The target was a hotdog fold thioesterase from Bacteroidota.

Target sequence: MFDEVQLARVNGMFKNTMMETLGIVFVASGPDEVAATMPVEPRTHQPMGMLHGGATVALAEALGSAASYMLIDGDRKAVLGIEVNANHLRTVRSGLVKASGRLMHRGRTMHVWDIRVADERERLVAVCRHTVMIIDRET

Starting binder: MEIKSGLTAEELEKLVKEIKEKYPNAKVYGMPLGKNKFVIIFMIEDKDRIVISVALVNMTKEEFEEFKKSQ

Predicted structure:
Amino acid sequence: MFDEVQLARVNGMFKNTMMETLGIVFVASGPDEVAATMPVEPRTHQPMGMLHGGATVALAEALGSAASYMLIDGDRKAVLGIEVNANHLRTVRSGLVKASGRLMHRGRTMHVWDIRVADERERLVAVCRHTVMIIDRET
Amino acid sequence: MEIKSGLTAEELEKLVKEIKEKYPNAKVYGMPLGKNKFVIIFMIEDKDRIVISVALVNMTKEEFEEFKKSQ
Repeated sequence: MFDEVQLARVNGMFKNTMMETLGIVFVASGPDEVAATMPVEPRTHQPMGMLHGGATVALAEALGSAASYMLIDGDRKAVLGIEVNANHLRTVRSGLVKASGRLMHRGRTMHVWDIRVADERERLVAVCRHTVMIIDRET
Repeated sequence: MEIKSGLTAEELEKLVKEIKEKYPNAKVYGMPLGKNKFVIIFMIEDKDRIVISVALVNMTKEEFEEFKKSQ
């Protein structure tokens, strides 16, 4: 969906945010898809040394919200995440996970993202849905 | 964050050496993006910040598995 210039832009927005702290990075994807990676390491572990479900949710929310922002006119509009859910299907201890998102709905005031999270072997780690409200920007 | 594109497996090896020479504790991750296309992510802890560098690499799956073994 995003070219190299757009990827640099979206990743630039993560500087000095939780997304940088968690190591979330948008990566190249297909034409109707957005994708981001996150490392599985102590900064994203839960106490038993596995990927924290909340970190996976943060990855899904970052993916959908940032992708929606890149799709709108940022001079006039803003995005607001209003719902994210996840079903956690597989534990992961190390390496990377990749979230891949596709729009289920692209309305004037709302985007709904279908998000799949997979490990390095492309095995399903989580399934998510993220709803983003598109609002007018305060001037 | 710095993004390098169109690297070969050989150019990736050079980049890893350069990064590890400056930041010996850099963490290196990799993931497939498509046929013979991979993303390599370098995570560098620099004082109180994380610096991320990204390489988009054209290489075979066999070259990627060899790269992973060396990391």

All structures and effects here come from computational prediction, and none was confirmed by experiment.

The first mutant, I52R/V54P, was predicted to leave binding essentially unchanged. It put a charge and a proline into the binder's fourth strand, where proline would usually be disruptive. Neither it nor the starting design could be placed reliably on the target, so no contacts could be compared. The starting design remained the reference.

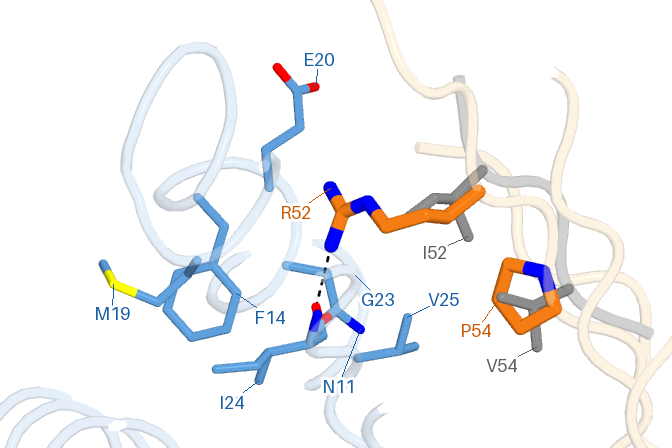
I52R/V54P near target M19, E20, G23 and V25, with old side chains in gray, new ones in orange and target residues in blue. The close-ups each come from a single predicted structure, whose polar contacts are dashed; the description keeps to bonds found in a majority of the models.

M31A/I50F was predicted to impair binding. It shortened a side chain on strand 2 and added an aromatic ring on strand 4. The binding mode was still uncertain, leaving the decline unexplained, and the mutant was dropped.

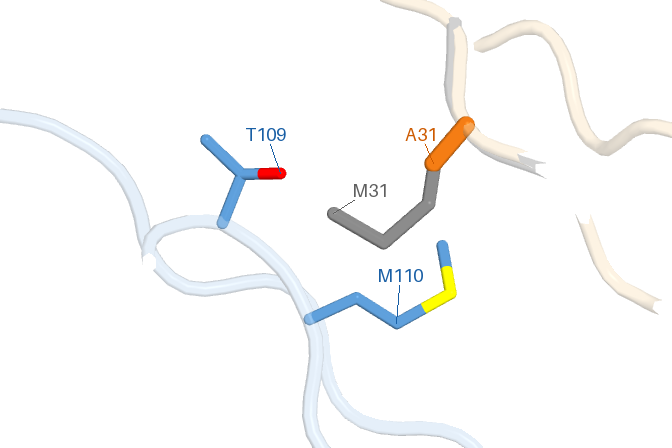
M31A near target T109 and M110, with the old binder overlaid on the new pose.

For K27E/R49A, the prediction was impaired binding. The mutations reversed a positive charge on strand 2 and removed one on strand 4. Charge may have mattered, but without a trustworthy complex this could not be traced to any contact. The reference stayed the same.

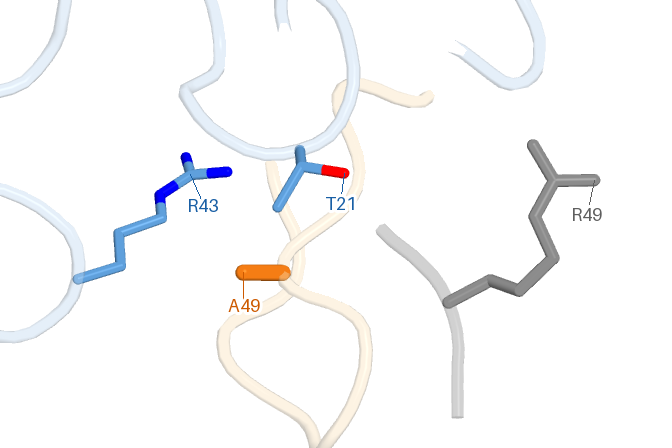
R49A near target T21 and R43, with the old binder overlaid on the new pose.

I50L was predicted to improve binding and became the reference. The binder now took up a well-defined position, with L50 on strand 4 lying against target E20 and R43. Leucine branches one carbon farther from the backbone than isoleucine, a shape that may better fit the nonpolar stems of these charged side chains.

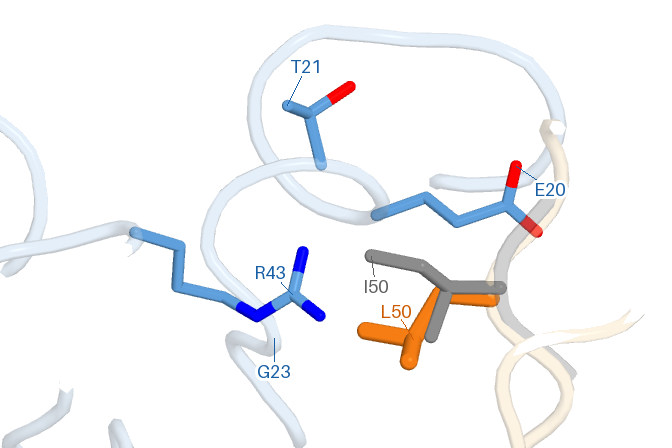
I50L with target E20, T21, G23 and R43.

L50Y/I52W was predicted to impair binding and was discarded. In the reference, L50 met target E20 and R43, while I52 covered target G23 and V25. With large aromatics at both positions, the binding mode became uncertain again. The rings may have been too bulky for a strand lying close to the target.

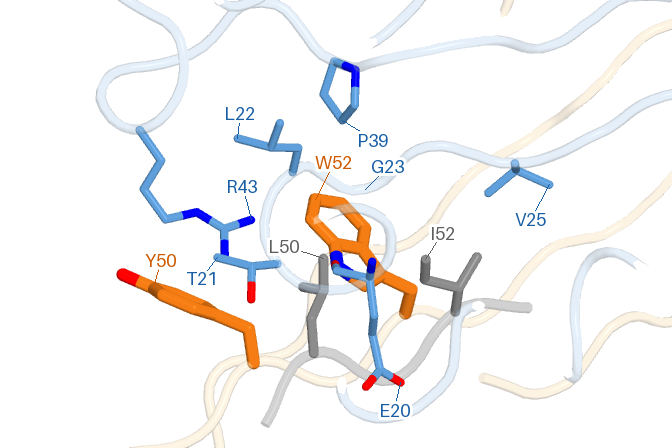
L50Y/I52W with target E20, G23, V25 and R43.

E45Y/I52T was predicted to impair binding severely, and the reference was retained. E45, on strand 3, had formed a salt bridge with target R43, despite sitting near the like charge of target E41. Tyrosine removed that charge, and threonine brought a hydroxyl to the position facing target G23 and V25. Either could explain why the mutant had no reliable placement.

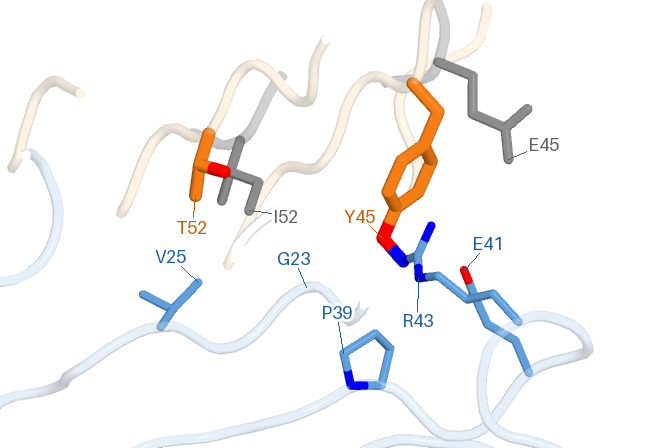
E45Y/I52T with target G23, V25, E41 and R43.

L50H alone was predicted to impair binding. The contacts of L50 with target E20 and R43 gave way to an ill-defined complex. A flat, polar ring apparently could not replace the branched aliphatic side chain, so leucine stayed.

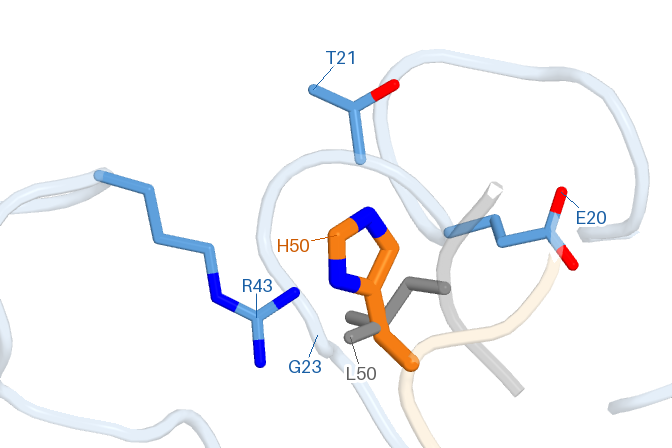
L50H with target E20, T21, G23 and R43.

With M31F/L50N, binding was predicted to be greatly impaired. M31 had nestled among target L96, V97, K98 and E120, where a flexible chain can probably adapt better than a rigid ring. Asparagine also made position 50 polar. The mutant lacked a dependable binding mode and was set aside, with the two effects unresolved.

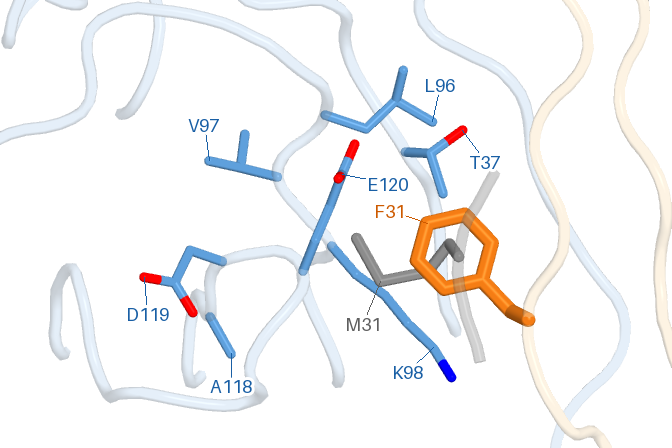
M31F with target T37, L96, V97, K98 and E120.

V39A/L56T was predicted to improve binding and was carried forward. On strand 3, A39 kept the contact that valine had made with target V27. On strand 4, T56 grazed target A28, whereas leucine had made no consistent contact. Binder V54 gained target V25, and binder M43 lost target G23. The smaller side chains may have let the sheet settle differently against the target.

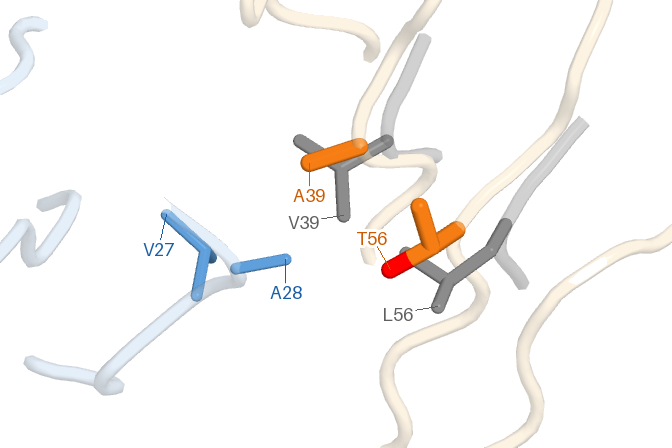
V39A/L56T with target V27 and A28.

N36G/I41V/M43L/I52P was predicted to improve binding, making it the new reference. Loop position 36 had no lasting target contact before or after. On strand 3, position 41 switched from target V25 to L96, and L43 kept methionine's contact with target P39. P52 retained target V25 but not G23. Elsewhere, binder L33 moved from target V27 to A28, and binder R49 lost a hydrogen bond to target N16. Compact nonpolar side chains seemed to suit this surface, though no single mutation could be credited.

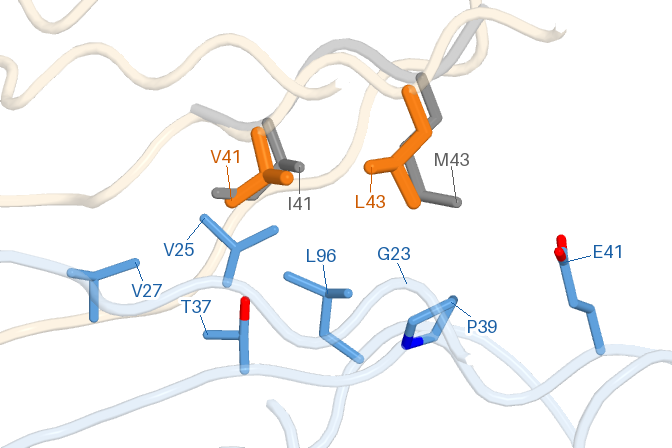
I41V/M43L with target V25, P39 and L96.

A large impairment of binding was predicted for I3F/Y29T/M31H/L43Y. In the reference, I3 on strand 1 rested on target E4, L7 and A8. Y29 lay against target P39, G95 and L96 and hydrogen-bonded to target E41. M31 reached target T37, L96 to K98, D119 and E120, and L43 touched target P39. Changing size or polarity at all these sites probably disturbed too much packing. The mutant could not be placed with confidence and was dropped.

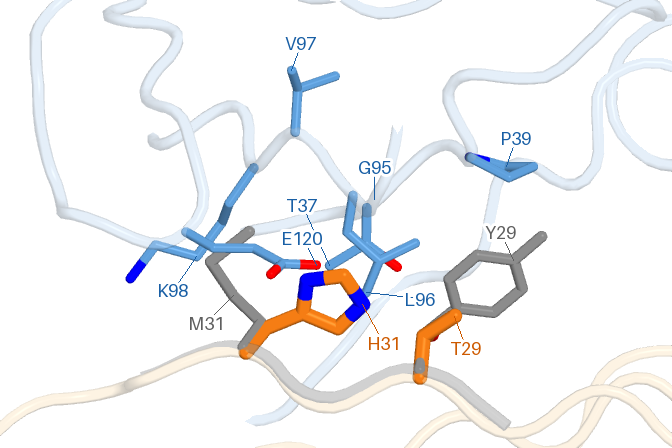
Y29T/M31H overlaid on the earlier design's pose, with target T37, P39, L96 and K98.

I3R/K4R/S5K/E45D was predicted to impair binding and was not kept. R3 lost isoleucine's contacts with the target helix, and R4 lost a faint contact with target E4. K5 only brushed target E4, to which serine had been hydrogen-bonded. The shorter D45 no longer formed a salt bridge with target R43. Binder M1, Y29 and R49 also lost interactions, while L33, V41 and P52 gained some. Added positive charge near an acidic residue apparently did not make up for the lost fit.

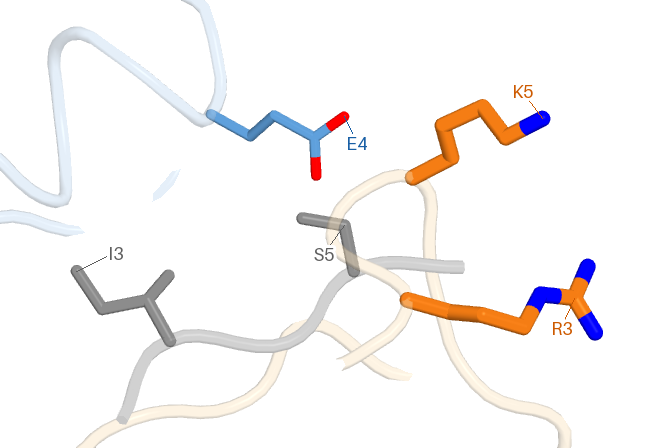
I3R/S5K near target E4, with the old binder overlaid on the new pose.

The prediction for K4A/R49N was impaired binding, so the reference stood. K4 had only skimmed target E4. R49 had formed a salt bridge with target E20 and lain along both E20 and K15, despite the latter's positive charge. Neither replacement held a target contact, although binder L33 regained target V27. Losing the arginine's reach and charge seemed the likelier cause.

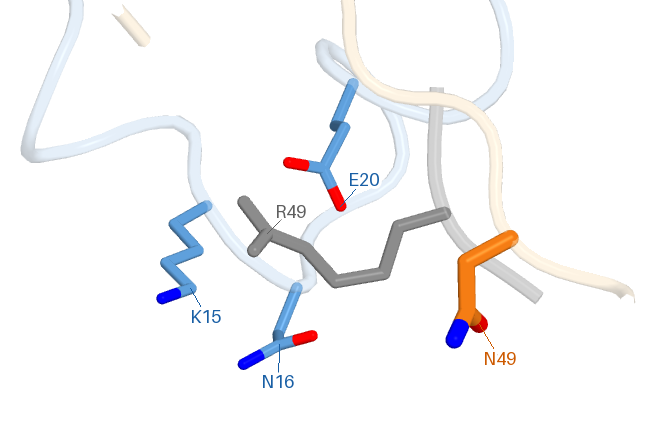
R49N with target K15, N16 and E20.

S53V/N58D was predicted to improve binding and became the reference. Both positions lay on strand 4, and neither engaged the target consistently before or after, so contacts did not explain the gain. Valine generally favors β-strands more than serine does and may have steadied the binder's fold.

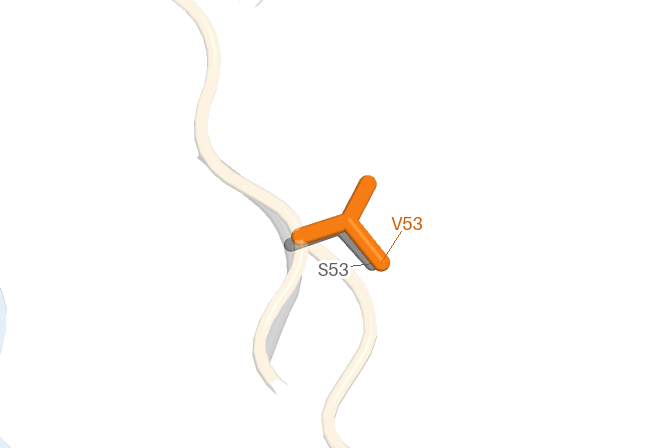
S53V, with no target residue close enough to be drawn.

I3Y/E45T/R49S/L50H was predicted to impair binding sharply. Y3 kept target E4 and L7 but lost A8, and T45 made only a glancing contact with target R43. S49 hydrogen-bonded to target N16 and E20. H50 gave up leucine's packing on target R43 and made a backbone hydrogen bond to target E20. Binder L33 lost target A28, binder V41 shifted from target L96 to V25, and binder M1 gained target A8. The new hydrogen bonds apparently could not replace the salt bridges of E45 and R49 and the lost packing, and the mutant was discarded.

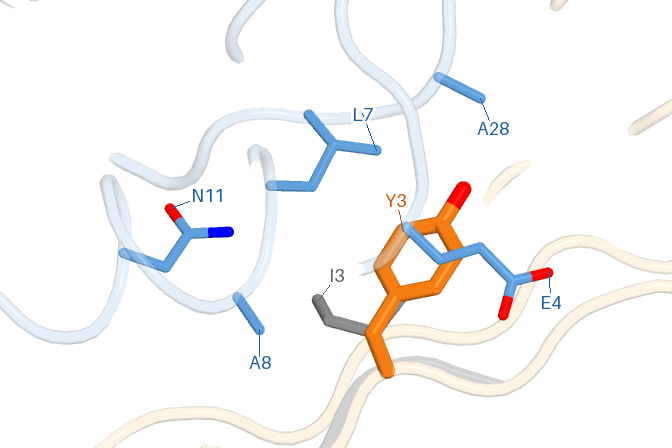
I3Y with target E4, L7, A8 and N11.

K4S/Y29M/P32R/L43G was predicted to impair binding heavily, leaving the reference in place. K4 had been marginal, but Y29 and L43 had both covered target P39, and Y29 had hydrogen-bonded to target E41. P32 had touched target E120 and E122 and made a backbone hydrogen bond to target K98. Removing the tyrosine ring, the leucine side chain and proline's rigidity together may explain why no reliable binding mode remained.

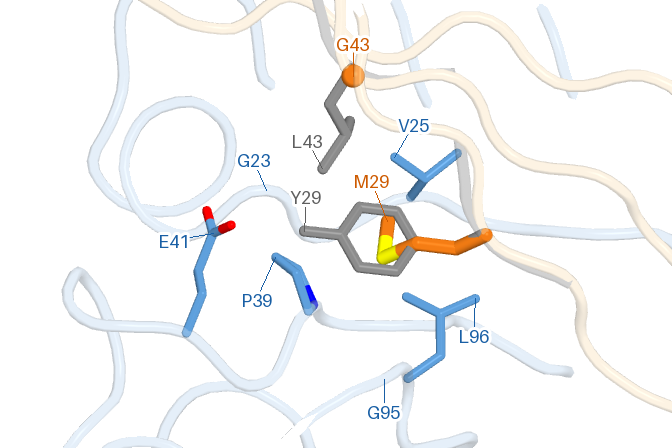
Y29M/L43G overlaid on the earlier design's pose, with target P39, E41, G95 and L96.

The best design carried N36G/V39A/I41V/M43L/I50L/I52P/S53V/L56T/N58D. It had a confidently modelled interface and was predicted to bind far better than the starting design.

Final binder: MEIKSGLTAEELEKLVKEIKEKYPNAKVYGMPLGKGKFAIVFLIEDKDRLVPVVATVDMTKEEFEEFKKSQ

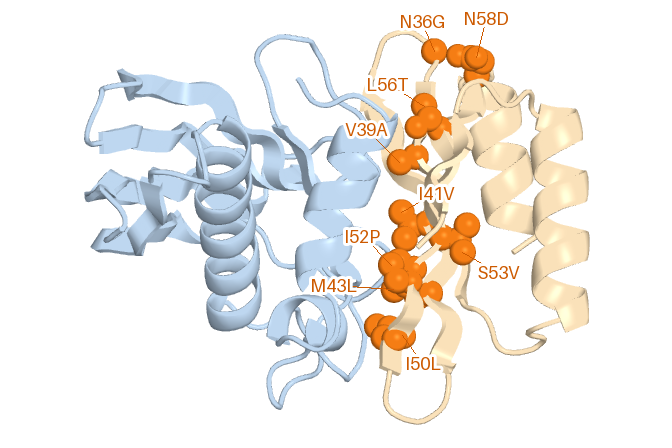
The final complex, with the target in pale blue, the binder in pale orange and side chains that differ from the start as orange spheres.

Overall, the predictions favored a binder sheet presenting mostly compact nonpolar side chains, bordered by specific polar contacts. The clearest preference was for leucine at binder position 50, against target R43, since single mutations showed it ahead of both isoleucine and histidine.

The other preferences were inferred from contacts and combined mutations. On strand 2, they were aromatic Y29 at target P39, L96 and E41, flexible M31 along target L96 to K98, and P32 at target K98 and E120. Binder A39, V41, L43, P52 and V54 supplied small or medium nonpolar groups for target V27, L96, P39 and V25. Binder I3 provided aliphatic packing on the target's first helix, with S5 hydrogen-bonding to target E4. Long charged side chains were favored at binder E45 and R49, pairing with target R43 and E20. The final model also paired binder K27 with target E41 and binder K68 with target E120.

The predictions disfavored mutants that put rings or polar groups at binder positions 31 and 50, crowded position 52, replaced I3 or Y29, or shortened or neutralized E45 and R49.